Designing an antibody against the LexA DNA binding domain

A phenylalanine sits partway along a helix of the LexA DNA binding domain protein from Enterocloster, its oily ring next in sequence to a charged glutamate. This protein is our target, and the binder is an antibody Fv.

Target: MTGTEQRIVDYAAEYMVKNGYPPTVRDITAGLGYKSTSTVFEKLVKMRQDGTINYIDGSPRTLTVPGCCYVRFNPDREEDRDDGK

Starting antibody: VH: EVQLVQSGAEVKKPGESLKISCKGSGYTFTGFFIGWVRQMPGKGLEWMGLILSTFGLEEYSPSFQGQVTISADKSITTAYLQWSSLKASDTAMYYCARRVITGNKIRSSWGQGTLVTVSS VL: DIVMTQTPLSSPVTLGQPASISCRSSQSLVESDGTIQLSWLQQRPGQPPRLLIYEASNRASGVPDRFSGSGAGTDFTLKISRVEAEDVGVYYCMQYFGTPRTFGGGTKVEIK

This is the structural model for those sequences.
Amino acid sequence: MTGTEQRIVDYAAEYMVKNGYPPTVRDITAGLGYKSTSTVFEKLVKMRQDGTINYIDGSPRTLTVPGCCYVRFNPDREEDRDDGK
Amino acid sequence: EVQLVQSGAEVKKPGESLKISCKGSGYTFTGFFIGWVRQMPGKGLEWMGLILSTFGLEEYSPSFQGQVTISADKSITTAYLQWSSLKASDTAMYYCARRVITGNKIRSSWGQGTLVTVSS
Amino acid sequence: DIVMTQTPLSSPVTLGQPASISCRSSQSLVESDGTIQLSWLQQRPGQPPRLLIYEASNRASGVPDRFSGSGAGTDFTLKISRVEAEDVGVYYCMQYFGTPRTFGGGTKVEIK
């Protein structure tokens, strides 16, 4: 994975932590100082072909990157249940 | 191999609407952008805009912003270029194109072109 | 808009001889990752354009090695080392650094 690819991965992970959803191509373009969304898009295509990242064609905000995942907490925690109305 | 097949030539009058199509054939249409290029008779190439089909994003040249609509229908792997009211100056050849990334190499795929003639 | 200035307008060449086409941009085409956002396209008579060179110097798949691109920043060159009959057509540089993407005016290569 190149230094440029690592920058994309790091940005996407930080974006997801901050916002709770993955960035779009436009978000990445702006966040990394690129001038062209198609340039960023072509990098994402290559990275998915290489297995570095994944996304669902035709569905925005579906990007997944190494080291970033969703965690489901145990719903049986008494703390969670006590907060219910 | 991905091929782009455009709709047939059109003869129109000023003020009429038109929607031309660019259908992807081959394995997948999604995961790449489709750009539109105009070539006026005897002239060079002009970039009109593109659509990033995977993310539903559109970009237009300022010269064409508000003059045309670029869209896609992912269910039938087709991109569109649309005018609400044609002018005689819209007479041109229109191409759709995409870049295809295979490993570390790039190639292009271009439609055959759609000739639009607008005359009284 | 980034202006692309292409010279010459026409390049008549003898078969087997080299051709050289210049393209100059009104601003740098170097992206934030150091890559140069410049392509060369070929349009043979009666055909759609096809990609020859991307990132200023990388040949697209299926493009013969007699085609080479070079350049830095704002000045770019496409060379054909030995022109063949099939190389007749119009050649365009195109920048994809900014929006809108813009083309040079084209250079017609023809056999004299």

Structures and outcomes here are computed rather than measured, reflecting how a model judges each predicted interface. Numbering runs sequentially along each chain, not by an antibody scheme. Each mutant is built on and compared with the baseline, the best design so far. The starting antibody has no reliably predicted position on the target.

Would you expect heavy-chain T54A with light-chain S32D and T99D to destabilise the complex? No, it is predicted to be far more stable. A defined pose appears, in which light-chain D32 forms a salt bridge with target R7 and hydrogen bonds with T4 and Y34. Light-chain D99 hydrogen bonds along target K35, S36 and T37, while heavy-chain A54 grazes target G58. The aspartates plausibly suit this polar, basic patch, though no mutation is tested alone. All three enter the baseline.

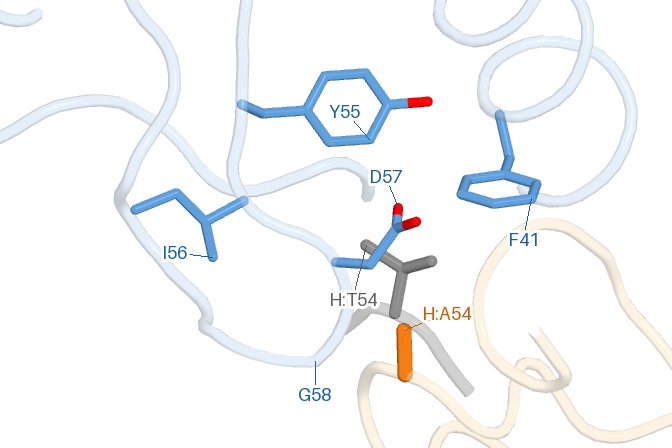
Heavy-chain T54A near target F41, D57 and G58, with the old side chain gray, the new one orange and target residues blue. These views use one predicted model apiece and draw its polar contacts as dashes; only those that persist from model to model count as bonds in the text.

Do light-chain F97Y and G98A make a better, worse or equivalent binder? A better one, the model predicts. Their own contacts in CDR-L3 don't explain it: either ring rests against target K35, and position 98 still only brushes target K35 and S36. Elsewhere, heavy-chain T30 gains contact with target D57. Both mutations are kept.

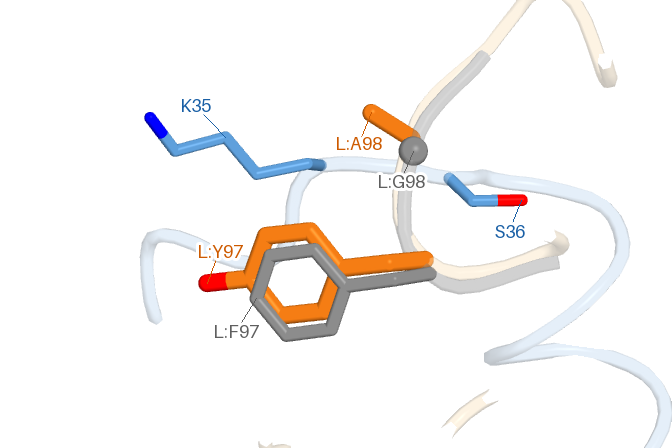
Light-chain F97Y and G98A beside target K35 and S36.

With heavy-chain G31Y, F55I and L57Y, does the antibody become less sticky? Yes, predicted binding falls. In CDR-H2, F55 lies against target V25, F41 and Y55, whereas isoleucine reaches only V25. The new tyrosines add packing against target D57 and T37, but heavy-chain E59 loses its salt bridge to target R26. The losses may outweigh the gains, and the baseline stands.

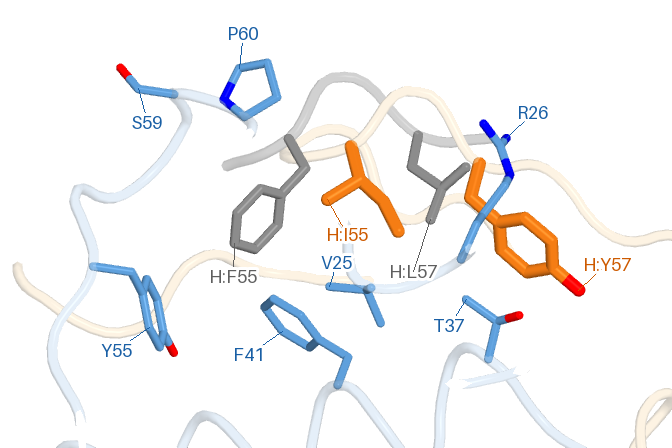
Heavy-chain F55I and L57Y with target V25, R26, T37, F41 and Y55.

Is binding enhanced by heavy-chain L50I and A54R? No, it is predicted to diminish. I50 settles against target S38, but the backbone hydrogen bond that the baseline's A54 makes with target G58 disappears, and heavy-chain F55 leaves target Y55. Arginine may be too bulky for such a close approach. Neither mutation is kept.

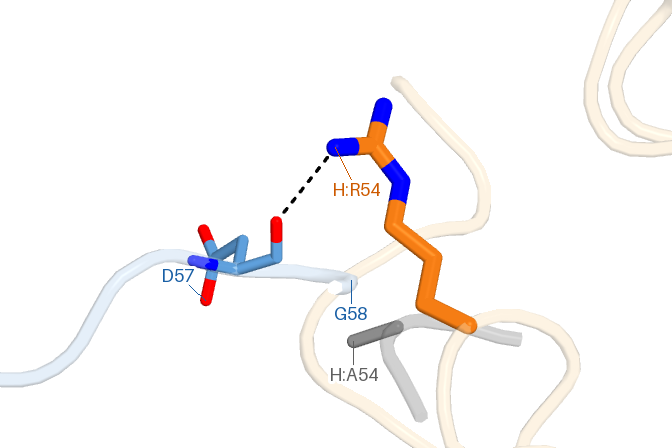
Heavy-chain A54R beside target D57 and G58.

Do heavy-chain F33Y, L52I and T102K with light-chain E31L strengthen the antibody's hold? Yes, modelled binding strengthens. In CDR-H1, Y33 keeps the old ring's contacts with target S38 and E42, adds F41 and hydrogen bonds to E42, as its new hydroxyl would allow. Heavy-chain I52 still meets target F41, and K102 only skims target Q49. Light-chain L31 trades a salt bridge with target K43 for packing against T39. The tyrosine is a tempting but unisolated explanation, and all four join the baseline.

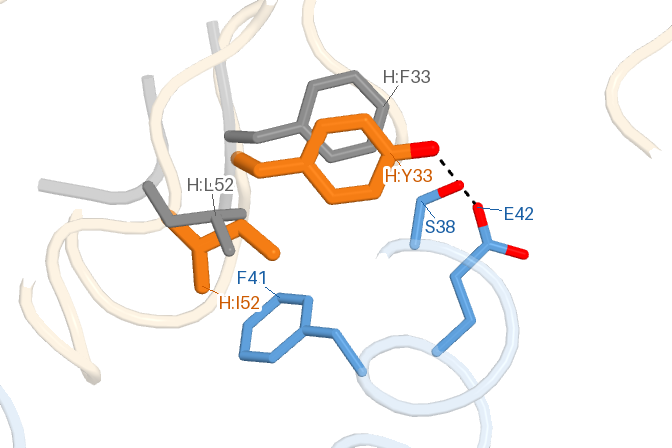
Heavy-chain F33Y and L52I with target S38, F41 and E42.

Would you expect heavy-chain F32N, F55M and S108Q with light-chain D32K to destabilise the complex? No, predicted stability stays about the same. Methionine, flexible and hydrophobic, keeps the ring's contacts except target L44, while heavy-chain positions 32 and 108 touch little or nothing. Surprisingly, light-chain K32 gives up the bonds to target T4, R7 and Y34 with no net cost, which the contacts don't explain. The baseline is unchanged.

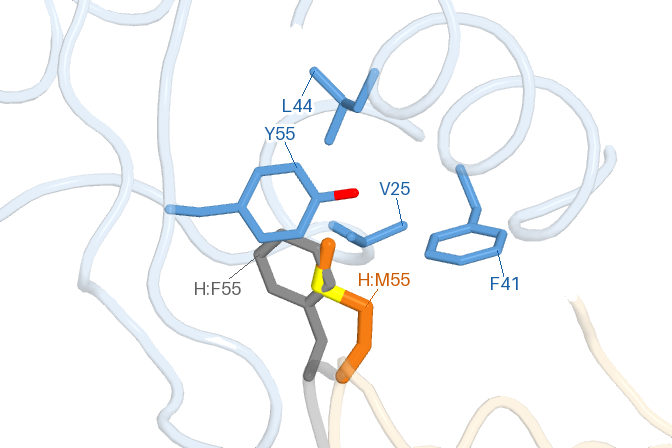
Heavy-chain F55M among target V25, F41, L44 and Y55.

Is the mutant with heavy-chain S53N and light-chain L31F better, worse or equivalent? It is predicted to be about equivalent. The larger light-chain F31 adds contact with target K43, and heavy-chain position 53 stays at the fringe of target G58. Heavy-chain contacts with target D57 and L44 slip away, perhaps cancelling the gains. Neither mutation is adopted.

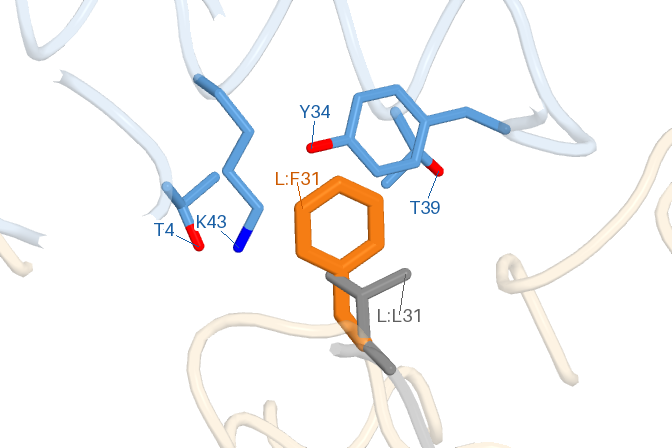
Light-chain L31F with target Y34, T39 and K43.

Do heavy-chain F32V, Y33R, I101M and K102G make the antibody less sticky? Yes, far less in the prediction. R33 forms a salt bridge with target E42 but loses the ring's packing against S38 and E42. In CDR-H3, M101 gives up isoleucine's contacts with target E42 and V45 and its backbone hydrogen bond to Q49. Heavy-chain positions 32 and 102 have only faint contacts to lose. Shape may matter more than charge pairing here, and the baseline stays.

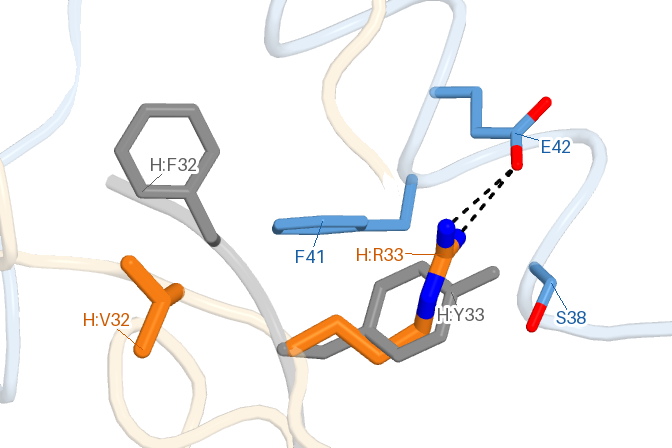
Heavy-chain Y33R and F32V near target S38, F41 and E42.

Is binding enhanced by heavy-chain Y33K with light-chain D32A? No, predicted binding drops sharply. Like arginine, lysine pairs with target E42 but packs less widely than tyrosine. Alanine sheds the bonds to target T4, R7 and Y34. Since an earlier mutant tolerates losing those, suspicion falls mainly on the missing ring. Both mutations are discarded.

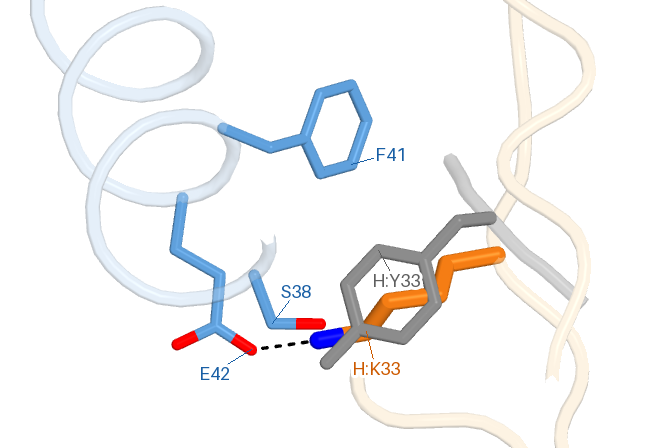
Heavy-chain Y33K with target S38, F41 and E42.

Do heavy-chain F32L and K102L strengthen the hold? No, computed binding weakens. Neither position has much contact before or after, so the effect may be indirect: heavy-chain Y33 loses target F41, and light-chain L31 loses target T39, although other contacts form. The baseline remains.

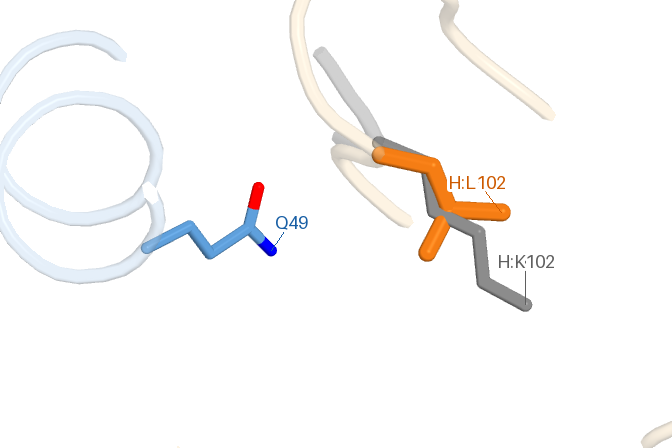
Heavy-chain K102L near target Q49.

Would heavy-chain F55M and I101V with light-chain D32K destabilise the complex? Yes, the predicted loss is large. M55 again misses target L44, and K32 again loses the aspartate's bonds. V101 retains target E42 and Q49 but exchanges V45 for K46. F55M and D32K are tolerated in an earlier mutant, which points toward the shorter valine, though that mutant carries other mutations too. Nothing is carried forward.

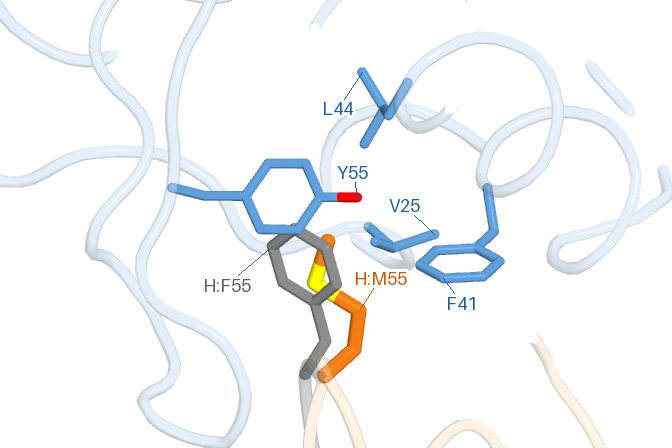
Heavy-chain F55M beside target V25, F41, L44 and Y55.

How do heavy-chain F29S and R99I with light-chain D32S compare: better, worse or equivalent? Far worse, by prediction. Isoleucine cannot replace the salt bridge from heavy-chain R99 to target E42, and light-chain S32 holds only a hydrogen bond to target R7. Heavy-chain S29 hardly reaches target R48, but the removed ring may have supported its own loop. The whole pose shifts, making blame hard to assign. The baseline holds.

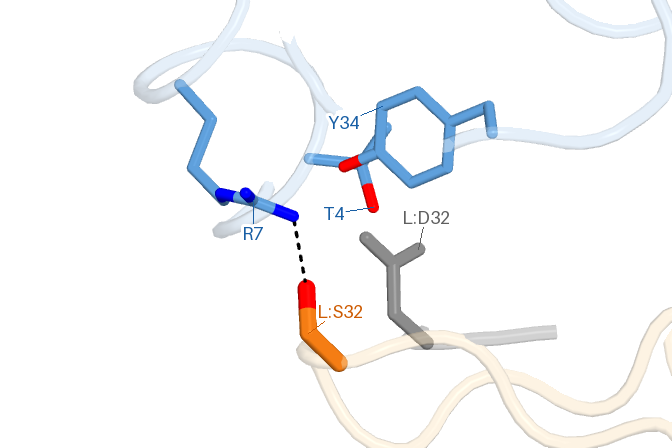
Light-chain D32S with target T4, R7 and Y34.

With heavy-chain T30I, A54Y and L57I, does the antibody lose stickiness? Yes, it is predicted to lose a great deal. Y54 rests on target G58 but forfeits alanine's backbone hydrogen bond there and its packing against F41 and D57. I57 loses target V25, while I30 keeps target D57. As with arginine, bulk at heavy-chain position 54 seems to keep the backbones apart. The mutant is set aside.

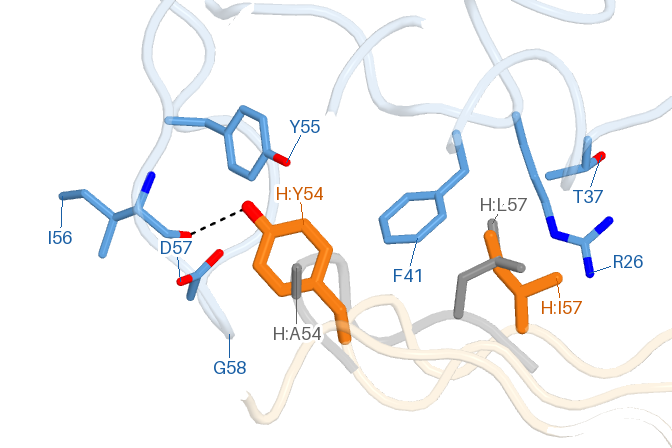
Heavy-chain A54Y and L57I near target R26, T37, F41, D57 and G58.

Is binding enhanced by heavy-chain F55I and I101H? No, modelled binding is diminished. I55 keeps target V25 and F41 but falls short of L44 and Y55. H101 meets target K46 in place of E42, V45 and Q49. Both mutations remove hydrophobic packing, so either could contribute, and neither is kept.

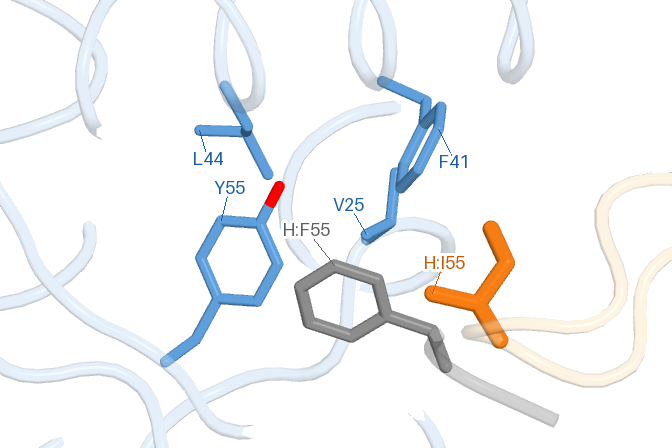
Heavy-chain F55I among target V25, F41, L44 and Y55.

Do heavy-chain L57F and I101L tighten the grip? No, it is predicted to be much weaker. F57 keeps the same target partners, but nearby heavy-chain E59 loses its salt bridge to target R26. L101 moves from target E42 and V45 to K46. Leucine and isoleucine differ only in branching, so exact shape may count here. The baseline is retained.

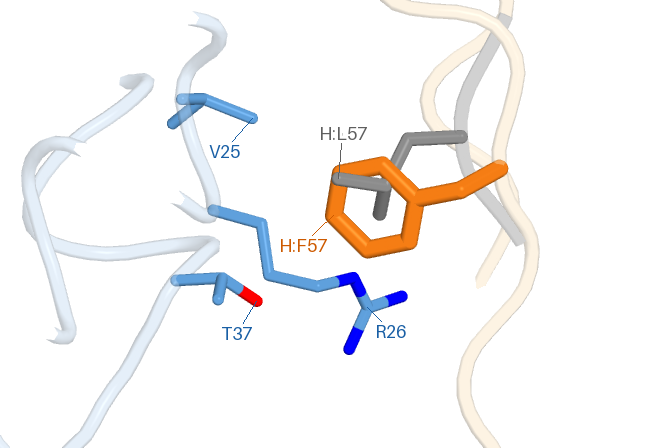
Heavy-chain L57F with target V25, R26 and T37.

Would you expect heavy-chain G56S and S108Q to destabilise the complex? No, it is predicted to be stabilised. Where glycine has no lasting contact, serine hydrogen bonds to the backbone of target G58. Q108 stays off the interface, so serine is the likelier contributor, though it is not tested alone. Light-chain D99 loses its bond to target T37, but both mutations enter the baseline.

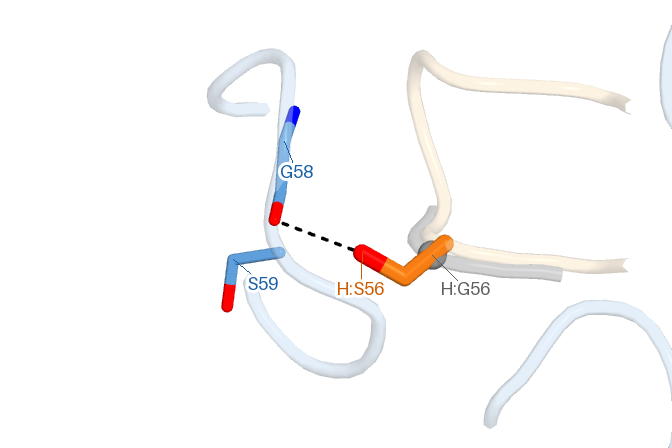
Heavy-chain G56S beside target G58 and S59.

Do heavy-chain G31K and F55V with light-chain D33S and D99H give a better, worse or equivalent binder? A far worse one is predicted, and the model can no longer place it reliably. In the baseline, heavy-chain F55 nestles among target V25, F41, L44, Y55 and P60, and heavy-chain G31 grazes target F41 and V45. Light-chain D33 pairs with target K43, and light-chain D99 bonds to target K35 and S36. Disturbing hydrophobic and polar anchors together is probably too much, and these mutations are dropped.

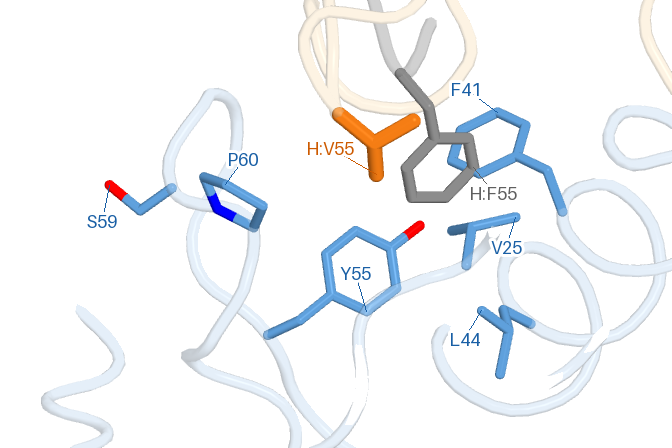
Heavy-chain F55V with target V25, F41, L44, Y55 and P60.

The best design carries heavy-chain F33Y, L52I, T54A, G56S, T102K and S108Q, with light-chain E31L, S32D, F97Y, G98A and T99D. It has a confidently modelled interface and is predicted to bind far better than the start.

Final antibody: VH: EVQLVQSGAEVKKPGESLKISCKGSGYTFTGFYIGWVRQMPGKGLEWMGLIISAFSLEEYSPSFQGQVTISADKSITTAYLQWSSLKASDTAMYYCARRVIKGNKIRQSWGQGTLVTVSS VL: DIVMTQTPLSSPVTLGQPASISCRSSQSLVLDDGTIQLSWLQQRPGQPPRLLIYEASNRASGVPDRFSGSGAGTDFTLKISRVEAEDVGVYYCMQYYADPRTFGGGTKVEIK

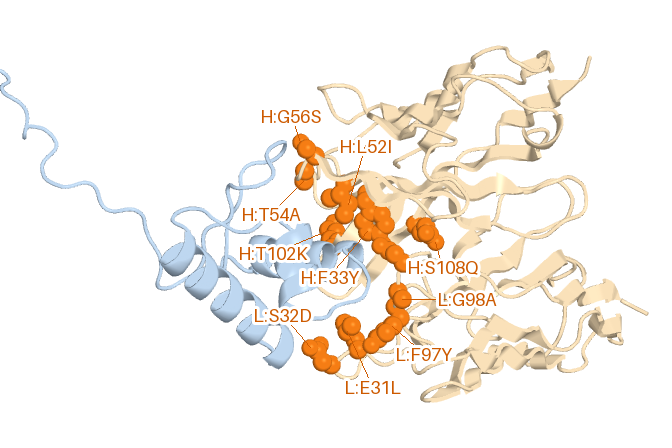
The final complex, with the target pale blue, the antibody pale orange and side chains that differ from the start as orange spheres.

What does this target want? Since the mutations come in groups, each preference is an inference. Around target F41, the predictions favor close hydrophobic packing from the heavy chain: isoleucine at 52, phenylalanine at 55, where methionine can be tolerated, and a tyrosine at 33 that also hydrogen bonds to target E42. A small alanine at heavy-chain 54 and a serine at 56 suit the backbone around target G58. Heavy-chain L57 covers target V25, R26 and T37, and heavy-chain I101 fits against target E42 and V45.

Around that core, the predictions favor complementary charges and hydrogen bonds: heavy-chain R99 for target E42, heavy-chain E59 for target R26, and light-chain aspartates at 32, 33 and 99 for target R7, K43 and S36 respectively, though light-chain D32 is dispensable in one combination. On the heavy chain, they disfavor mutants with bulk at 54, a positive charge replacing the ring at 33, a smaller branched residue at 55, or any of the tested replacements for L57 and I101, even ones that look conservative.